Target, translation elongation factor-like protein: MAPDQPIGKITHFYSHLGVGIIALTTSLKVGDSIHVKGHTTDFTQEVKSLQLNHQDVNAGKKGDEIGVKLDQKVRHGDTVSLVTA

Starting antibody Fv, numbered sequentially along each chain: VH: EVQLVQSGAEVKKPGSSVKVSCKASGYTFSSFDYSWVRQAPGQGLEWMGVIYLLFGTINYAQKFQGRVTITADESTSTAYMELSSLRSEDTAVYYCARASEHTDTLLDYWGQGTLVTVSS VL: NFMLTQPHSVSESPGKTVTISCTRSSGSIKNQFVQWYQQRPGSAPTTVIYEDDLRPSGVPDRFSGSIDSSSNSASLTISGLKTEDEADYYCQSVDDSGIYFVFGGGTKLTVL

This is the structural model for those sequences.
Amino acid sequence: MAPDQPIGKITHFYSHLGVGIIALTTSLKVGDSIHVKGHTTDFTQEVKSLQLNHQDVNAGKKGDEIGVKLDQKVRHGDTVSLVTA
Amino acid sequence: EVQLVQSGAEVKKPGSSVKVSCKASGYTFSSFDYSWVRQAPGQGLEWMGVIYLLFGTINYAQKFQGRVTITADESTSTAYMELSSLRSEDTAVYYCARASEHTDTLLDYWGQGTLVTVSS
Amino acid sequence: NFMLTQPHSVSESPGKTVTISCTRSSGSIKNQFVQWYQQRPGSAPTTVIYEDDLRPSGVPDRFSGSIDSSSNSASLTISGLKTEDEADYYCQSVDDSGIYFVFGGGTKLTVL
Repeated sequence: MAPDQPIGKITHFYSHLGVGIIALTTSLKVGDSIHVKGHTTDFTQEVKSLQLNHQDVNAGKKGDEIGVKLDQKVRHGDTVSLVTA
Repeated sequence: EVQLVQSGAEVKKPGSSVKVSCKASGYTFSSFDYSWVRQAPGQGLEWMGVIYLLFGTINYAQKFQGRVTITADESTSTAYMELSSLRSEDTAVYYCARASEHTDTLLDYWGQGTLVTVSS
Repeated sequence: NFMLTQPHSVSESPGKTVTISCTRSSGSIKNQFVQWYQQRPGSAPTTVIYEDDLRPSGVPDRFSGSIDSSSNSASLTISGLKTEDEADYYCQSVDDSGIYFVFGGGTKLTVL
């Protein structure tokens, strides 16, 4: 099992939308699997949609603050990693 | 530094309306959400509603739906709450509160409160 | 849709420890964050715990928060009680949609 590749950190969670903002340090695309981990946070999910500047996009890149629909609550500073099989 | 300064105390008659202002300073007003929370004398905190300025949407607590209107004026960095058809049980301190920078479920800065007294 | 139930009052001596409970009536306490606010008479609330167990800058580490999924409750624990801790304390969370804020009924802490 290969270690997860870090791709960014959570900067904000909009609970009324179920959307977390990730400050990306590398690329992320629809269809990727991510692992969100922090002090009390530990889950994996598929990326089903991405938003940049309130518009749907298929991918984000380093330096983007990208919105991701998340299955569970997250904290500011939680680490996001790409799950590699 | 972050500040929320509310309008002064008001005395109102039953059946009238009140509009409370909440002026923000020390940060970019339009990047945050603003909730209104009231507290009747000797009672607990009661959430009334929220305006999400970044998304341009508003949600009201069911109890106040139809009587409360929350608005904002971005040019003056001011949020407003108007409560209509006032009754004596609406006597309370009304607070505005800003959602935190990191999550919309934490109210991290509060105004000083505005006492609204509804007397018959 | 749900209630957060707190004891009406608690009291304890300086230097001791108190725990204030916050029980959620329906839905799981762990699905949404719990915040704790302190309110002194005549003042607006201020945050002492957010996101279940985090402290804002300037809040002493004798304040701590915890979640107990088995009792469906959150707790605020204050150790080394000081007279300045005398205040009302409110827990707060949101409904399962993440939209509607709910406050607990509040707990008056008396430091004797």

All structures and binding outcomes described here were computed, and none was measured.

## Step 1: VH unchanged, VL F33Y and D53Y

VL F33Y and D53Y together gave a poorer predicted binder than the starting design. At VL 33, tyrosine kept the packing against target Lys73 and Arg75, but traded packing on Val74 for hydrogen bonds to the target backbone. VL Asp53 had formed a salt bridge with target Arg75 and a hydrogen bond to His39, whereas tyrosine only lay against target Thr40 and Arg75. Removing that charge may have been costly, although VL Asp52 picked up a salt bridge to the same arginine.

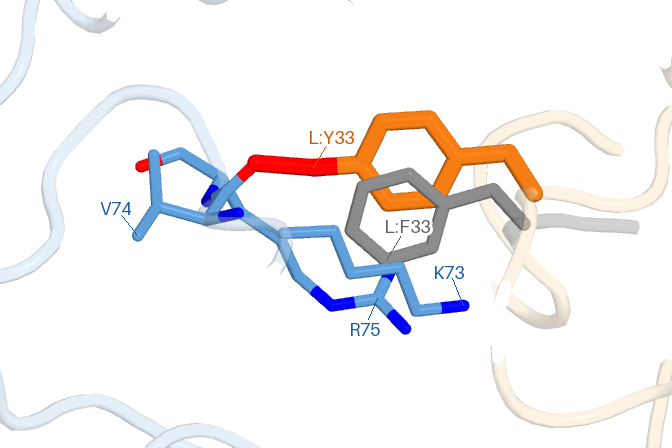
VL F33Y beside target Lys73, Val74 and Arg75, with the old side chain gray, the new one orange and target residues blue. In every panel, a dashed line is a polar contact in that particular model; the discussion ignores those that don't recur across predictions.

## Step 2: VH F55L, VL D53N

Pairing VH F55L with VL D53N was predicted to destabilize the complex greatly. VH Phe55 had packed against target Tyr14, His16, Leu17 and His54, so the variant gave up a well-contacted ring as well as the charge at VL 53. It could not be placed reliably on the target, leaving its new contacts unknown.

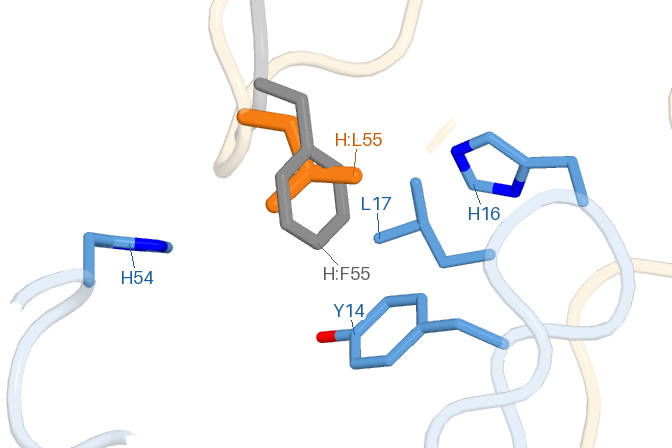
VH F55L with target Tyr14, His16, Leu17 and His54.

## Step 3: VH Y52T

With VH Y52T alone, the modelled interaction got weaker. Tyrosine had rested against target His16, while threonine, probably too short to reach, made no steady contact. The main-chain hydrogen bond between VL Gly98 and target His16 also disappeared.

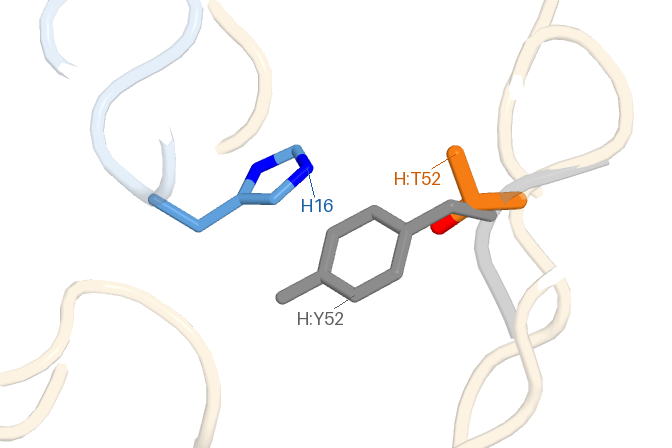
VH Y52T near target His16.

## Step 4: VH Y52L

VH Y52L came out behind the starting design in the prediction. Leucine still packed against target His16, but VL Gly98 again lost its backbone bond to that residue. Simple hydrophobic contact therefore seemed insufficient to replace the tyrosine.

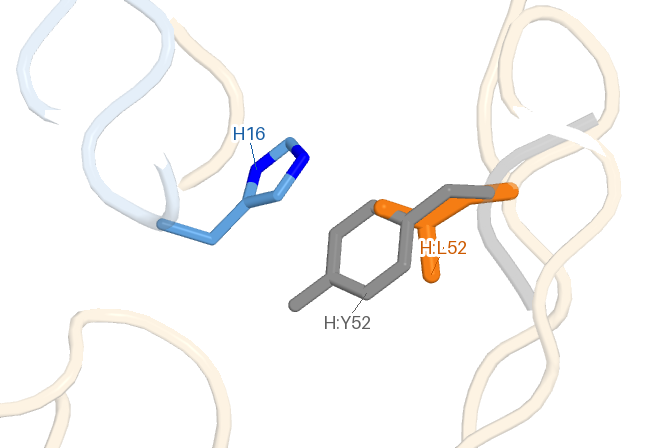
VH Y52L near target His16.

## Step 5: VH D104S, VL F33L and G98S

The combination of VH D104S with VL F33L and G98S was expected to be a much weaker binder. VH Asp104 had hydrogen-bonded to both the backbone and side chains of target Ser15 and His16, and the VL Gly98 backbone had engaged the same pair. VL Phe33 had covered target Lys73 to Arg75. Disturbing both patches at once may have been too much, but no dependable binding arrangement emerged, and no single change could be blamed.

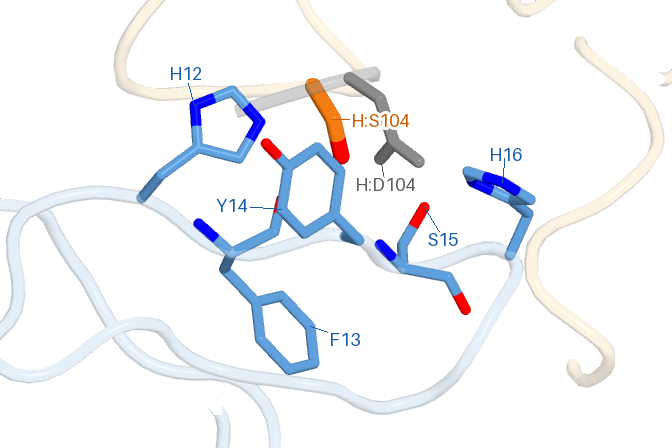
VH D104S laid onto the earlier design's pose, with target His12 to His16.

## Step 6: VL S97D

VL S97D left predicted binding about the same and was not kept. Serine and aspartate each only grazed target Ser15 and His16. Contacts from VH Leu54, VH His102 and VL Ile99 to target His54, Thr11 and His16, respectively, dropped out at no apparent net cost.

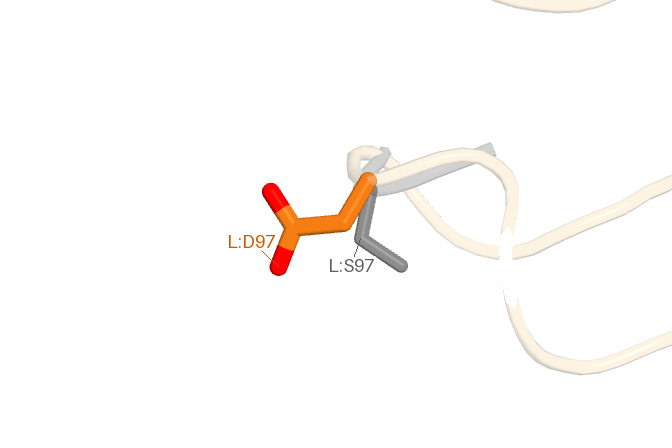
VL S97D, with no target residue close enough to draw.

## Step 7: VH Y52I and E101D, VL L54V

Combining VH Y52I and E101D with VL L54V produced a poorer predicted binder. Isoleucine kept contact with target His16 while the VL Gly98 bond to it was lost, echoing step 4. The shorter acid at VH 101 retained its main-chain hydrogen bond to target His12. At VL 54, valine scarcely reached target Arg75, against which leucine had packed. The individual effects were not separated.

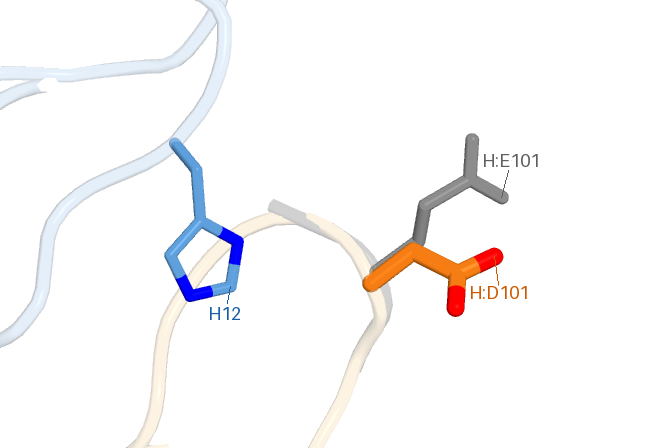
VH E101D beside target His12.

## Step 8: VH T103S

VH T103S came out ahead in the prediction and replaced the starting design as the best design so far. Both side chains only brushed target His12 and Phe13, and neighboring VH Asp104 lost a backbone bond to target Phe13. The contacts did not explain the gain, though removing threonine's methyl group may have let CDR-H3 settle more comfortably.

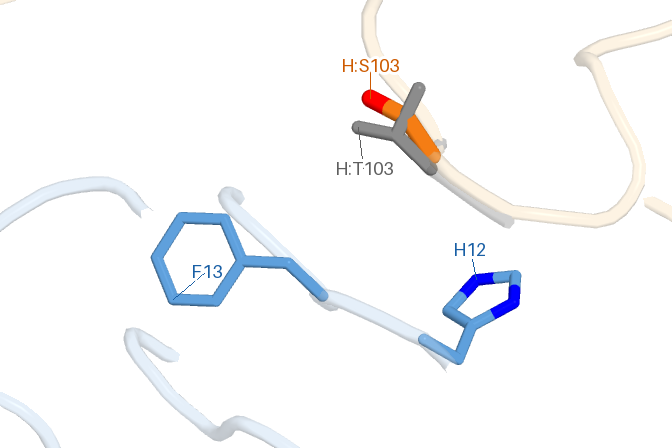
VH T103S with target His12 and Phe13.

## Step 9: VH Y52R and L106T

Adding VH Y52R and L106T was predicted to stabilize the complex, and both changes were carried forward. Arginine packed against target His16 as tyrosine had, perhaps because its flat guanidinium group can lie against a ring much as an aromatic side chain does. Neither residue at VH 106 made steady target contact, and VL Asp53 lost its hydrogen bond to target His39. The gain could not be assigned to either change alone.

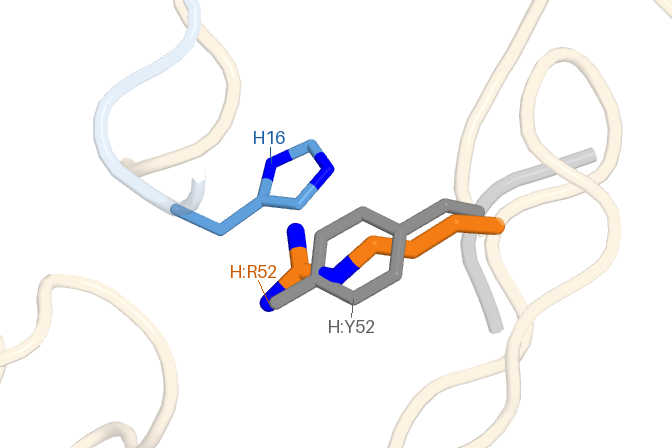
VH Y52R beside target His16.

## Step 10: VH E101L and S103R

After VH E101L and S103R, the modelled interaction got far weaker than that of the best design so far. VH 101 lost its main-chain hydrogen bond to target His12. The new arginine reached target Phe13 and bonded to the Val74 backbone, while VL Glu51 stopped packing against target Arg75. Despite the added contacts, extra bulk and positive charge may have been unwelcome near this basic stretch of the target.

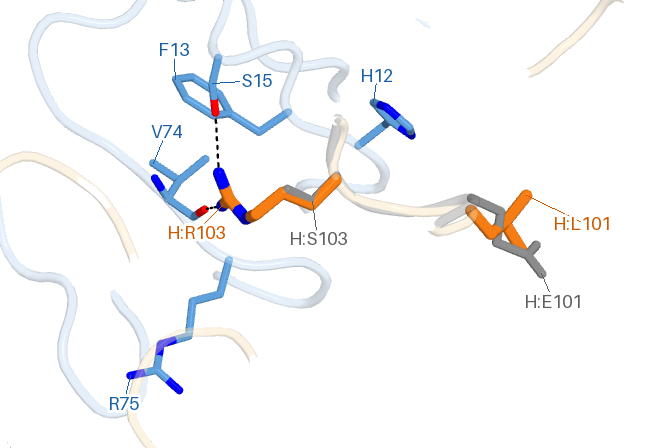
VH S103R and E101L with target His12, Phe13, Ser15, Val74 and Arg75.

## Step 11: VH D104Y and T105L, VL Q32Y

A variant carrying VH D104Y and T105L plus VL Q32Y came out far behind in the prediction. All three original residues had been near target Ser15, with VH Asp104 and VL Gln32 hydrogen-bonded to it. Larger, less polar side chains plausibly crowded this site and broke its bonding network, but the variant's placement was too uncertain to confirm that.

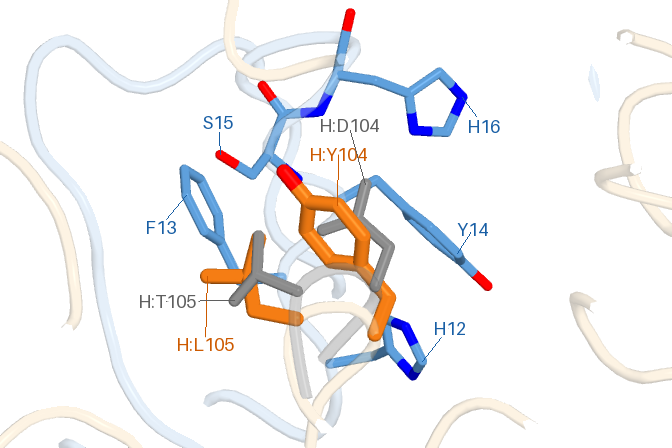
VH D104Y and T105L laid onto the earlier design's pose, with target His12 to His16.

## Step 12: VL D53N

On its own, VL D53N was expected to give a weaker binder. The salt bridge to target Arg75 became a hydrogen bond, and no other contact changed. Because asparagine is nearly the same size as aspartate but neutral, the comparison pointed to negative charge as the useful feature here.

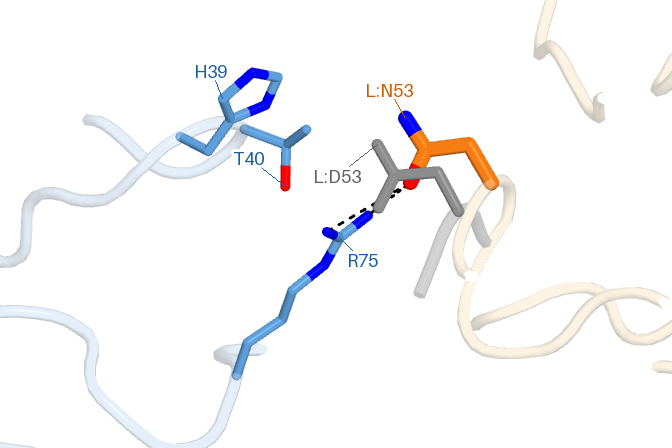
VL D53N with target His39, Thr40 and Arg75.

## Step 13: VH F55V, H102S and S103D

VH F55V, H102S and S103D together made a much poorer predicted binder. Valine lost the ring's packing against target Tyr14 and only skimmed His16 and Leu17. Serine at VH 102 kept the contacts with target Phe13 and His76 but not the bond to the Thr11 backbone, and VH 103 remained peripheral. Lost aromatic packing was a plausible cause, though it was not tested alone.

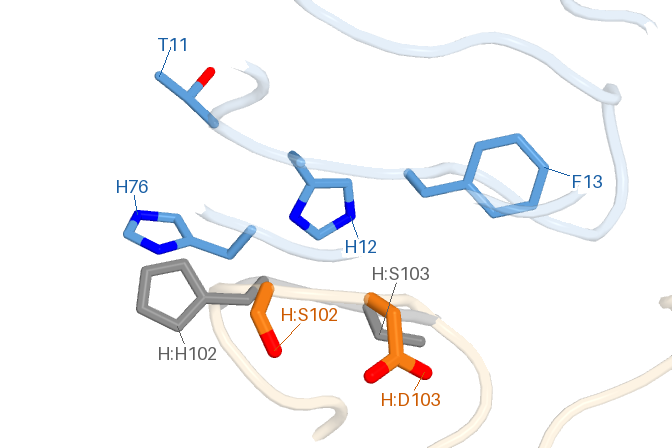
VH H102S and S103D with target Thr11, His12, Phe13 and His76.

## Step 14: VH S31K and H102R, VL S28N

With VH S31K and H102R and VL S28N, the modelled interaction got stronger, and all three joined the best design so far. Of these positions, only VH 102 touched the target steadily. Arginine there kept the packing against target His76 but lost the hydrogen bonds to Thr11 and Phe13, and VL Phe33 no longer packed against target Val74. These contacts offered no explanation for the improvement.

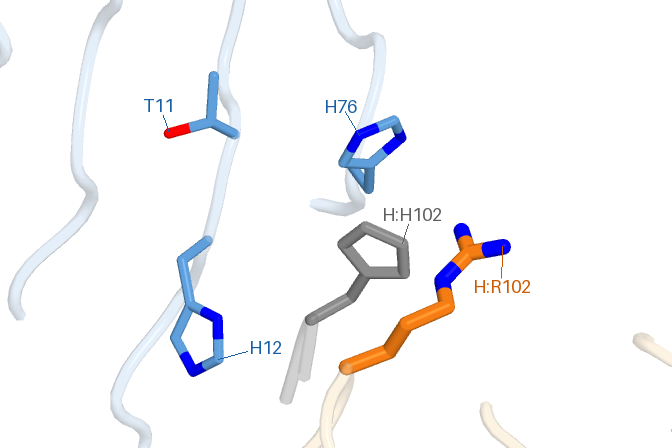
VH H102R with target Thr11, His12 and His76.

## Step 15: VH R52L

VH R52L was predicted to destabilize the complex sharply and was discarded. Leucine still lay against target His16. VH Asp104 lost a hydrogen bond to target Ser15, while VH Phe55, VH Arg102 and VL Gln32 each gained a contact. The contacts alone did not account for so large a drop, but as in step 4, leucine appeared a poor substitute for a longer side chain with a flat, polar end.

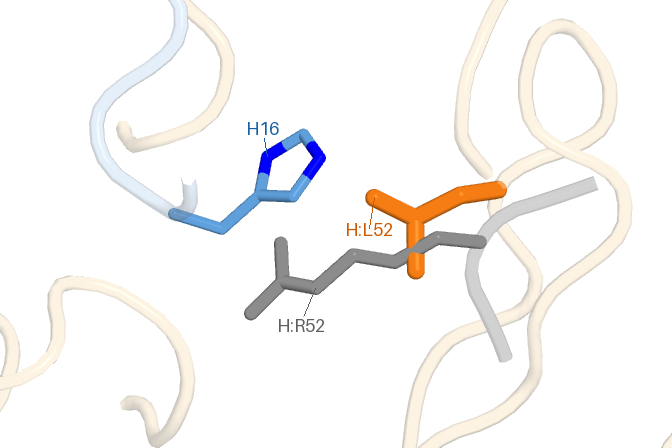
VH R52L beside target His16.

## The resulting design and the target's preferences

The best design overall came from step 14 and carried VH S31K, Y52R, H102R, T103S and L106T with VL S28N. It was a far better predicted binder than the starting design, and its interface was modelled with moderate confidence.

Final sequence: VH: EVQLVQSGAEVKKPGSSVKVSCKASGYTFSKFDYSWVRQAPGQGLEWMGVIRLLFGTINYAQKFQGRVTITADESTSTAYMELSSLRSEDTAVYYCARASERSDTTLDYWGQGTLVTVSS VL: NFMLTQPHSVSESPGKTVTISCTRSSGNIKNQFVQWYQQRPGSAPTTVIYEDDLRPSGVPDRFSGSIDSSSNSASLTISGLKTEDEADYYCQSVDDSGIYFVFGGGTKLTVL

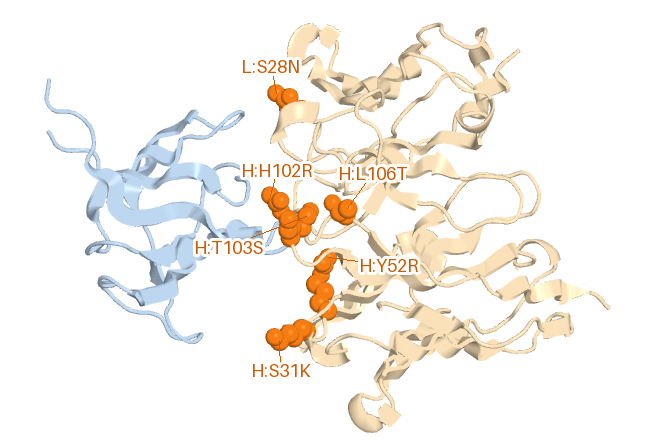
The whole final complex, with the target pale blue, the binder pale orange and side chains that differ from the start as orange spheres.

The predictions favored a binder that held two target patches. At the first, target His12 to Leu17, they favored a compact hydrogen-bond acceptor, aspartate, at VH 104 and an aromatic ring at VH 55. Every variant replacing either fell far behind, although always alongside other changes. Against target His16, VH 52 did best with arginine or tyrosine and worse with threonine or branched hydrophobic residues. Serine was preferred to threonine at VH 103, while VH Glu101 supplied a backbone bond to target His12.

At the second patch, target Lys73 to His76, the predictions favored acids facing the basic side chains. VL Asp52 paired with target Lys73, and VL Asp53, whose charge was tested directly, with target Arg75. VL Phe33, Glu51 and Leu54 added packing around that arginine, and VH Arg102 lay against target His76. The changes to avoid were neutralizing VL 53 and placing leucine or threonine at VH 52. Combined changes also argued against shrinking VH 55 or adding bulk at VH 103 to 105.